User: The target is a DUF3240 domain-containing protein from Alphaproteobacteria.

Target sequence: MTPVTLTLAAPRALEEKLVQFLLEDEVAGAAGFTIRESVAYGRALEFRTVSERIGGRIRQIEIRLALTADVAPPLIERLRSAVSDGSVTWRVATVSASGTLG

Starting minibinder: NNLLNKKYRFPIKIKKLSPGAKDYLELVKEFIKKAKDVTLDEFEDAYEKFIEKLLEEDPNIEIISKIDEDGKKETITFKKGDKVLEIEIEIEPV

The predicted pose of the binder on its target:
């Protein structure tokens, strides 16, 4: 049972749709998730709107879920089926250790 | 900081509006109203609100966006069956 962090990056306009999906999903809803706002910069970014192209940055949300390695791939496939949108990206990172201070 | 404070005009034209998409017209009018003489952040806030309201009306609507080579004009098509709305957004400095 390998702990992983699944991170989704998406346009802010999709926040409500993604939150609704994740809360209704049995795995994601049980695991819980956090959301924060971020701004992406970089020469390799694909700008999808005129305001992004002029501003040279993409305003995003990042959603993070603490999962196990076995449940992350099926969740990603359910997300792909429900939100087939190339502007939404994901990554999975292994967690070497985690716990509480208490 | 100059880009964050600079104001733009975002002319928005309705290119297609099928009869079934007339429900969206008030949402588009509200978006157009909020896109005048605004910063990039203010424009994106208005756009995000417009999209959120559109998705509340039609959660499964298809949104297809294309940006021209110059990056100064985008066309967005909103489509669900026979419901079609297409808008064109430009950006101009104030």
């Amino acid at each position: 049972m390998t702990p992983v962090t699944l991170t989704l990056a998406a346009p802010r306009a999709l926040e409500e749709k993604l939150v609704q999906f994740l809360l209704e999903d049995e795995v994601a809803g049980a695991a819980g998730f956090t959301i924060r706002e971020s701004v992406a910069y970089g020469r390799a970014l694909e700008f999808r709107t005129v305001s992004e192209r002029i501003g040279g940055r993409i305003r995003q949300i990042e959603i993070r879920l603490a999962l196990t390695a076995d449940v992350a791939p099926p969740l990603i496939e359910r997300l792909r089926s429900a939100v087939s949108d190339g502007s939404v990206t994901w990554r999975v990172a292994t967690v070497s250790a985690s716990g509480t201070l208490g | 900081n100059n880009l964050l404070n600079k104001k733009y005009r975002f002319p928005i034209k309705i290119k297609k509006l099928s009869p079934g998409a007339k429900d969206y017209l008030e949402l588009v009018k509200e978006f157009i109203k909020k896109a005048k003489d605004v910063t990039l952040d203010e424009f994106e806030d208005a756009y995000e609100k417009f999209i959120e309201k559109l998705l509340e009306e039609d959660p499964n609507i298809e949104i297809i966006s294309k940006i021209d080579e110059d990056g100064k004009k985008e066309t967005i098509t909103f489509k669900k069956g026979d419901k079609v709305l297409e808008i064109e957004i430009e950006i101009e400095p104030v």

All structures and outcomes here are model predictions, untested by experiment.

The first variant changes the binder's second helix: D to E at position 41 and E to I at position 44. Both original residues form salt bridges with target R57 and R59, and E44 also hydrogen-bonds to target S51. Can this be regarded as beneficial?

Expert: No, it is predicted to be highly detrimental, with no reliable bound arrangement. Isoleucine cannot make E44's polar contacts, a plausible cause, though either substitution could contribute.

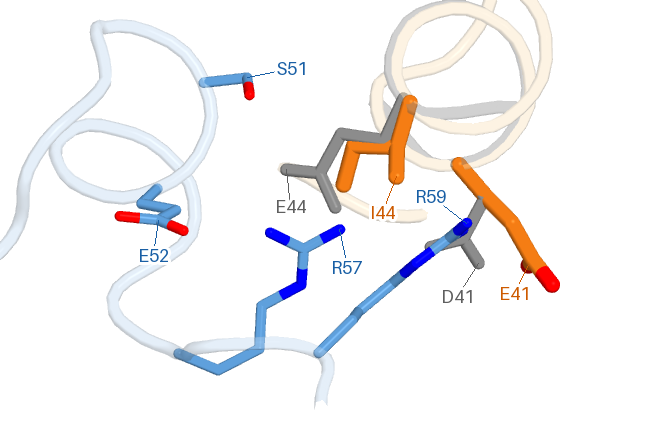
Substitutions D41E and E44I overlaid on the earlier pose near target S51, R57 and R59, with old side chains gray, new ones orange and target residues blue. Each close-up shows one of several predicted models, with close polar atoms joined by dashes; the discussion ignores those that don't recur across predictions.

User: Next come L to Y at position 3 and E to I at position 56. Loop residue L3 grazes target I54 and G55, while helical E56 sits near the like-charged target E16. Is binding better or worse than in the running best?

Expert: Neither, it is predicted to be about the same. Y3 packs against target G55 and hydrogen-bonds to its backbone, and I56 makes no lasting contact. These changes apparently add little, and the starting design stays.

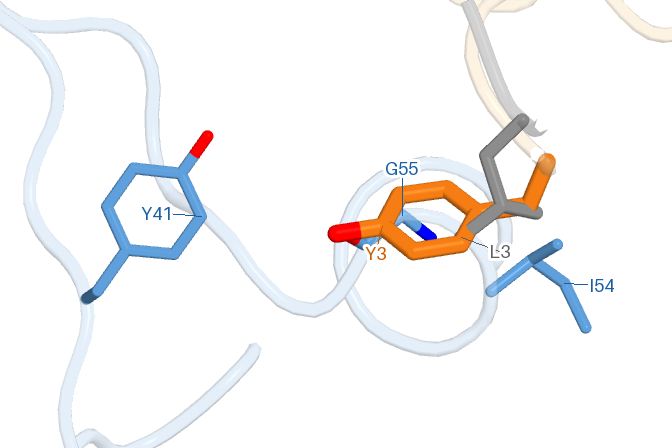
L3Y near target Y41, I54 and G55.

User: Explain what L to M at position 3 and D to E at position 45 do. L3 brushes target I54 and G55, and D45, in the second helix, pairs with target R59.

Expert: They leave predicted binding essentially unchanged. M3 only skims target I54, and E45 keeps the bridge to R59, although binder E48 loses its own. Preserving the charge probably makes the longer side chain tolerable.

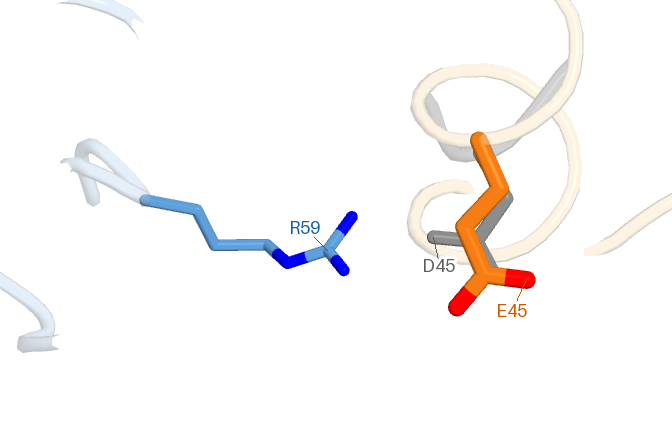
D45E beside target R59.

User: Do L to S at position 55 and I to K at position 89 help? Helical L55 lightly touches target A13 and L14, and I89, in the fourth strand, has no stable target contact.

Expert: No, they are predicted to be very harmful, leaving no credible complex. The contacts do not explain this; losing two hydrophobic side chains might disturb the binder's fold.

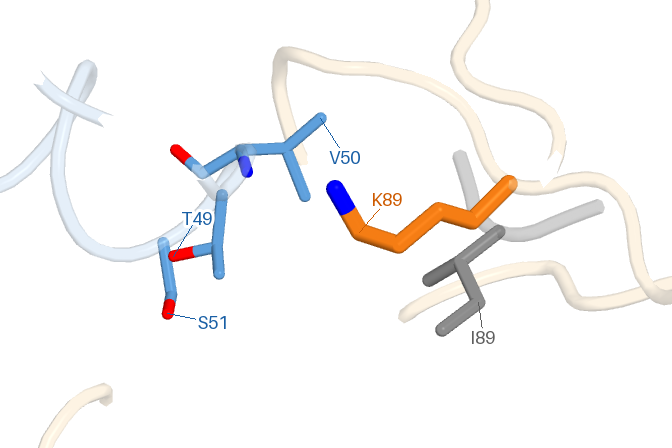
I89K overlaid on the earlier pose near target T49, V50 and S51.

User: I'm deciding whether to order F to W at position 43, E to Q at position 52 and E to K at position 74. In the second helix, F43 rests on target S51 and E52 lies near target E16. Strand residue E74 contacts target T49 and hydrogen-bonds to the V50 backbone. Better or worse?

Expert: Far worse in the prediction, with no dependable placement on the target. Tryptophan may crowd the interface, or lysine may break the backbone hydrogen bond, but the effects cannot be separated.

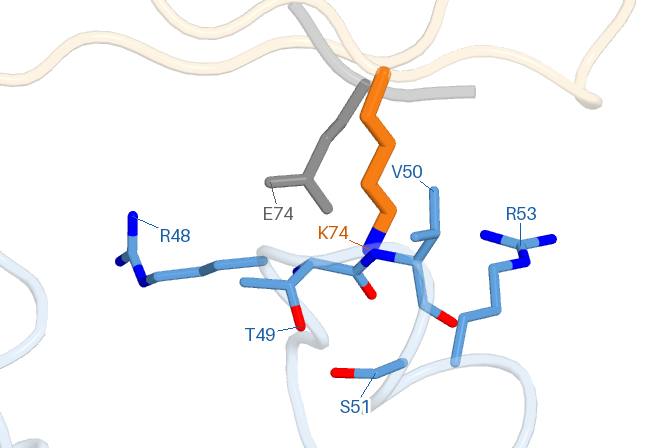
E74K overlaid on the earlier pose near target T49, V50 and R53.

User: Explain the effect of E to M at position 44 and E to M at position 56. E44 engages target S51, R57 and R59, and E56 neighbors target E16.

Expert: They impair predicted binding. M44 packs against target T49, S51, E52 and R59, while M56 grazes E16 and Q20. Nearby contacts shift, with binder Y8 leaving target I54. The added packing apparently cannot replace E44's hydrogen bond and salt bridges.

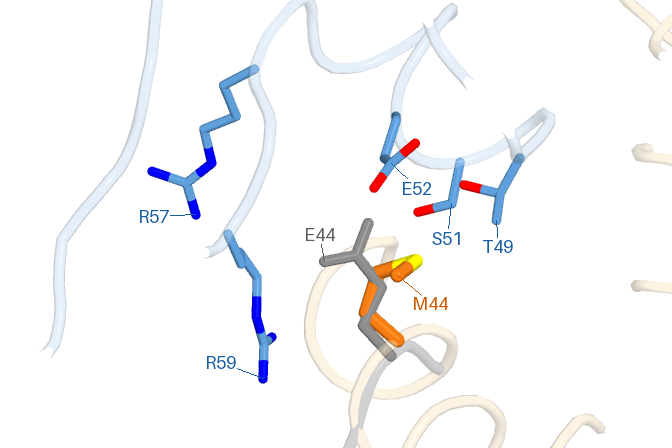
E44M among target T49, S51, E52, R57 and R59.

User: Are E to R at position 44 and E to S at position 69 beneficial? E44 bridges target R57 and R59, and loop residue E69 just reaches target R53.

Expert: No, they are computed to be strongly detrimental, and no convincing complex forms. An arginine facing two target arginines probably turns attraction into repulsion.

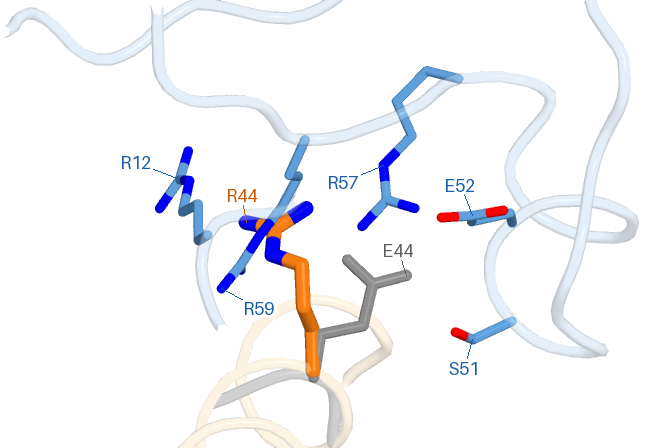
E44R overlaid on the earlier pose near target S51, R57 and R59.

User: Consider D to E at position 45, E to K at position 48 and I to T at position 91. D45 and helical E48 both pair with target R59, and E48 also lies against R12 and A13. Loop residue I91 covers target V50 and I54. Better or worse?

Expert: Worse; predicted binding drops. E45 switches to target R12, K48 only packs against R12, and T91 keeps I54 alone. Binder D41 also loses its backbone hydrogen bond to target R59. Weakening the acidic group around that arginine is a likely cause.

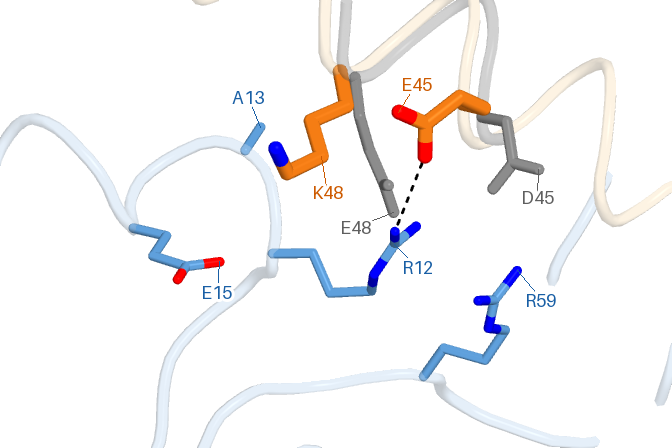
D45E and E48K near target R12, A13 and R59.

User: Explain what L to A at position 40, F to D at position 43 and E to D at position 52 do. In the second helix, L40 and F43 press on target S51, L40 also meets I54, and E52 neighbors target E16.

Expert: They severely impair predicted binding, leaving the binder without a reliable position. Removing two hydrophobic side chains probably strips the packing around target S51 and could destabilize the binder itself.

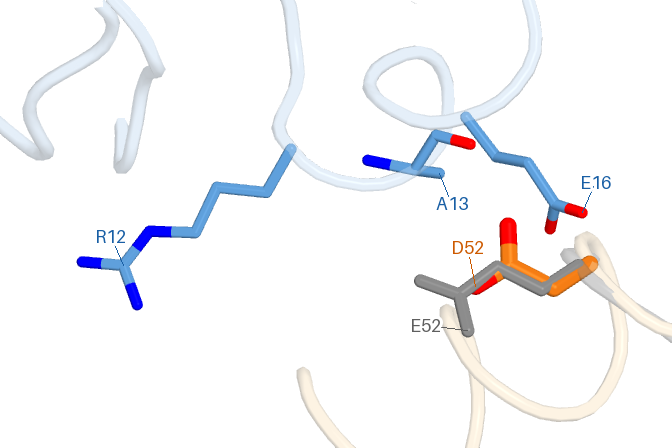
E52D overlaid on the earlier pose near target R12, A13 and E16.

User: Can E to Q at position 52 and K to M at position 72 be regarded as beneficial? Binder E52 is close to target E16, and loop residue K72 brushes target V50.

Expert: Yes, they are predicted to be beneficial, and this variant becomes the running best. Q52 lightly touches target E16 without a like charge, and M72 packs against target I54. Reduced repulsion, added hydrophobic contact or both may be responsible. The earlier loss involving Q52 therefore more likely arose at position 43 or 74.

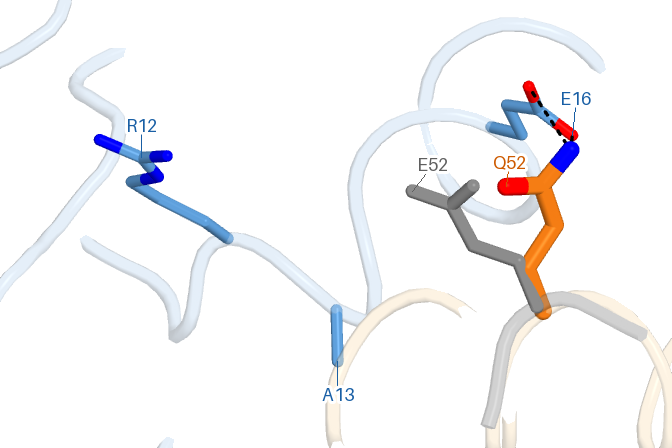
E52Q near target R12, A13 and E16.

User: How do E to W at position 44 and D to E at position 45 compare with the running best? E44 holds target S51, R57 and R59, and D45 now bridges target R12 and R59.

Expert: Predicted binding is much worse, with no trustworthy complex. Since E45 is tolerated in an earlier variant, suspicion falls on the bulky, uncharged tryptophan.

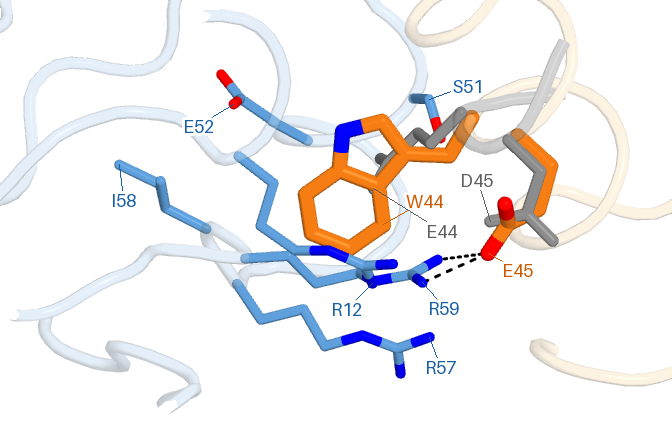
E44W and D45E near target R12, S51, R57 and R59.

User: Explain the effect of E to D at position 48, E to R at position 56 and I to A at position 91. E48 bridges target R12 and R59 and touches A13, E56 faces target E16, and I91 covers target V50 and I54.

Expert: They enhance predicted binding, and all three carry forward. R56 forms a salt bridge with target E16. D48 keeps R12 and A13 but loses the R59 bridge, and A91 only grazes V50 and I54. Turning repulsion into attraction at position 56 is the most plausible gain, though it is not isolated.

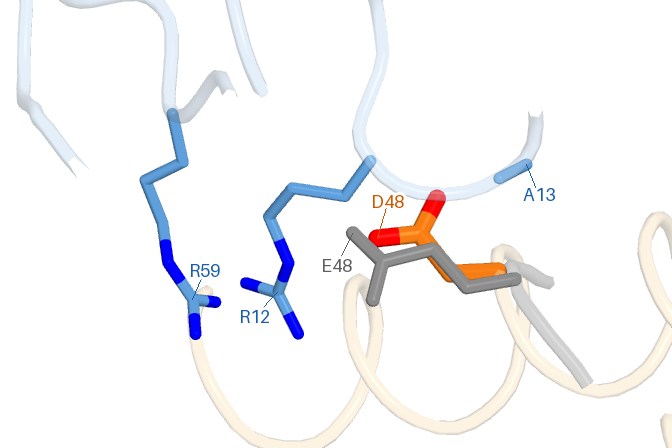
E48D near target R12, A13 and R59.

User: Do E to K at position 44 and D to E at position 45 help? E44 pairs with target R57 and R59, and D45 with R12 and R59.

Expert: No, they are predicted to do great harm, and no reliable complex emerges. Lysine, like arginine, would place positive charge against an already positive patch.

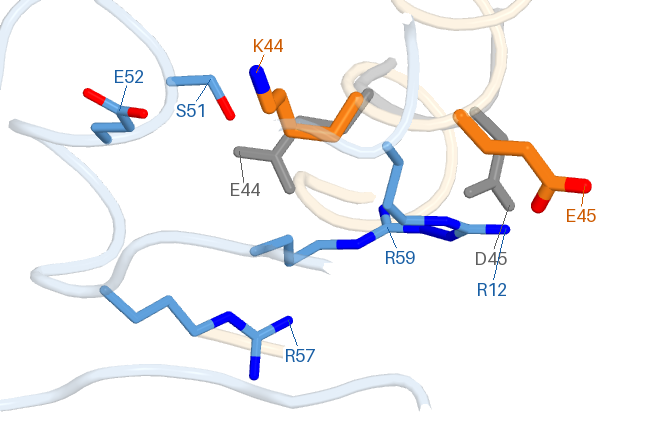
E44K and D45E near target R12, S51, R57 and R59.

User: I'm weighing L to K at position 40, L to I at position 55 and I to V at position 67. L40 contacts target S51 and I54, L55 skims A13 and L14, and I67, in the second strand, rests on T49 and V50. Better or worse?

Expert: Far worse, according to the model. K40 shifts to target I54 and G55, I55 meets K17, and V67 trades V50 for R48. Binder D41 loses its backbone hydrogen bond to target R59. Poorer hydrophobic fit around target V50 and S51 may be to blame.

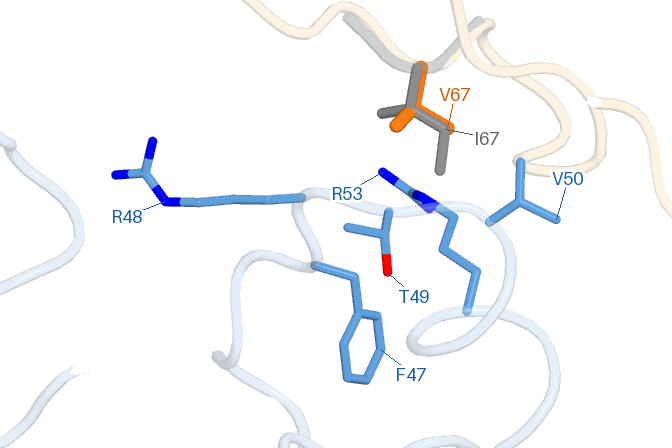
I67V near target R48, T49 and V50.

User: Explain what Y to H at position 47, E to V at position 74 and A to H at position 91 do. Helical Y47 lies against target T49, E74 contacts T49 and hydrogen-bonds to the V50 backbone, and A91 brushes V50 and I54.

Expert: They greatly impair predicted binding. H47 hardly reaches target T49, and V74 packs against V50 without the hydrogen bond. H91 gains contact with V50 and I54, which apparently cannot offset the looser hold on that loop and helix.

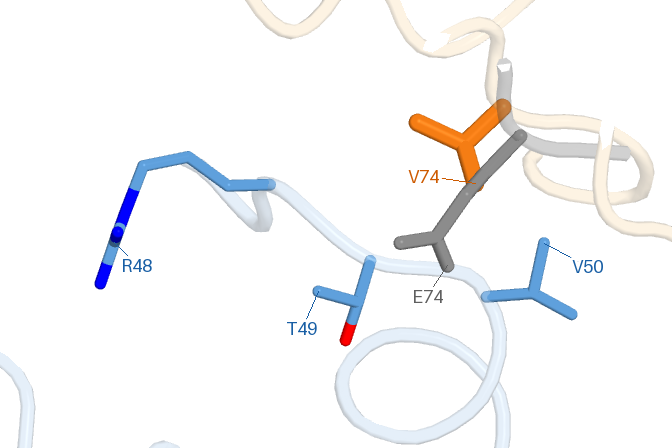
E74V near target R48, T49 and V50.

User: Are Y to N at position 8 and Q to I at position 52 beneficial? Loop residue Y8 rests on target I54, and Q52 now on target A13.

Expert: No, they are predicted to be detrimental. I52 keeps the contact with target A13, but N8 has no lasting one. Losing the aromatic ring over target I54 is the likelier cause.

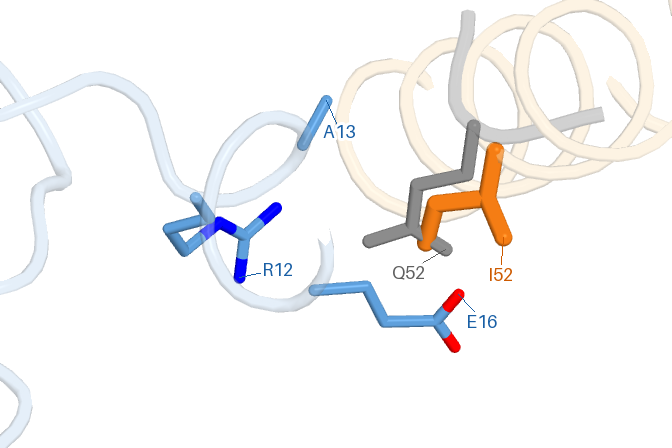
Q52I near target R12, A13 and E16.

User: Take L to N at position 3 and D to E at position 48. L3 grazes target I54, while D48 bridges target R12 and touches A13. Better or worse?

Expert: Better; predicted binding improves, making this the running best. N3 packs against target I54 and hydrogen-bonds to its backbone, and binder L4 settles on target G55. The restored E48 reaches both R12 and R59, probably through its extra length. Either substitution could supply the gain.

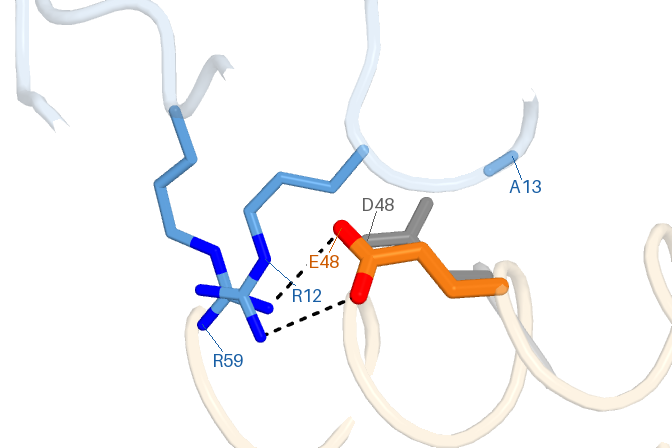
D48E near target R12, A13 and R59.

User: Explain the effect of D to E at position 41 and E to F at position 44. Both original residues bridge target R57 and R59, D41 also makes a backbone hydrogen bond to R59, and E44 hydrogen-bonds to target S51.

Expert: They sharply impair predicted binding. E41 keeps both bridges but loses the hydrogen bond, and F44 merely packs against target S51, E52, R57 and R59. Binder N3 and L4 also lose contacts. Again, packing seems a poor replacement for glutamate's polar interactions.

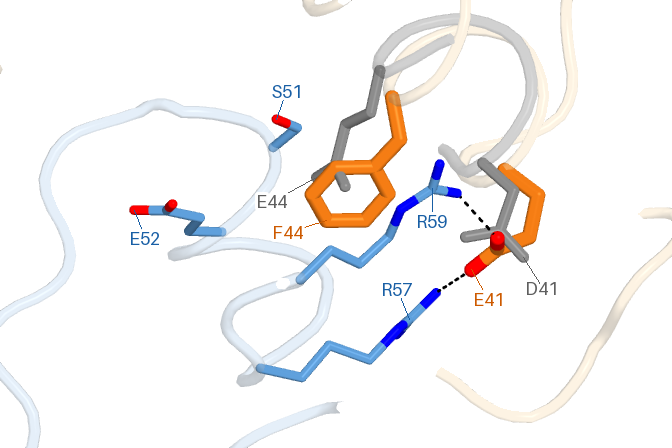
D41E and E44F near target S51, E52, R57 and R59.

User: Which design is best overall, and what does this target want?

Expert: The best is the variant with N3 and the restored E48, which also carries Q52, R56, M72 and A91. It is predicted to bind far better than the start, with a confidently modelled interface.

Final sequence: NNNLNKKYRFPIKIKKLSPGAKDYLELVKEFIKKAKDVTLDEFEDAYEKFIQKLLREDPNIEIISKIDEDGMKETITFKKGDKVLEIEIEAEPV

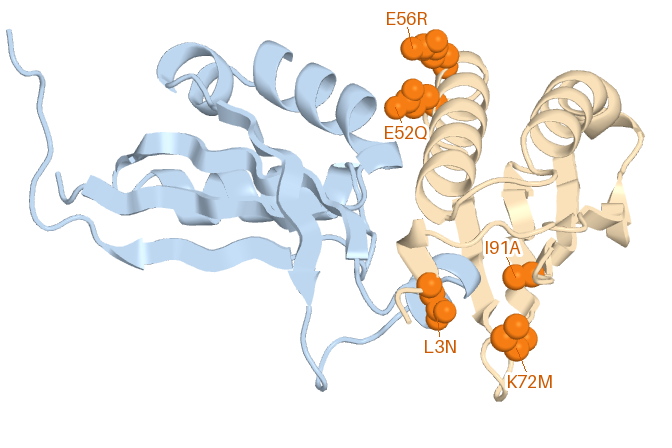
The whole final complex, with the target pale blue, the binder pale orange and side chains that differ from the start as orange spheres.

The predictions favor an acidic face on the binder's second helix, with D41, E44, D45 and E48 meeting target R12, R57 and R59. E44 looks especially important: every variant replacing it fares worse, although each also carries another substitution. Near target E16, they favor neutral Q52 and positive R56.

Around target T49 to I54, they favor hydrophobic packing from binder Y8, L40, F43 and I67, plus hydrogen bonds to the target backbone from E74 and N3. Methionine appears to suit position 72, and position 91 can be small. They disfavor positive charge facing the arginines, hydrophobic replacements for E44, and polar replacements for the main packing residues or for L55 and I89, which may support the fold.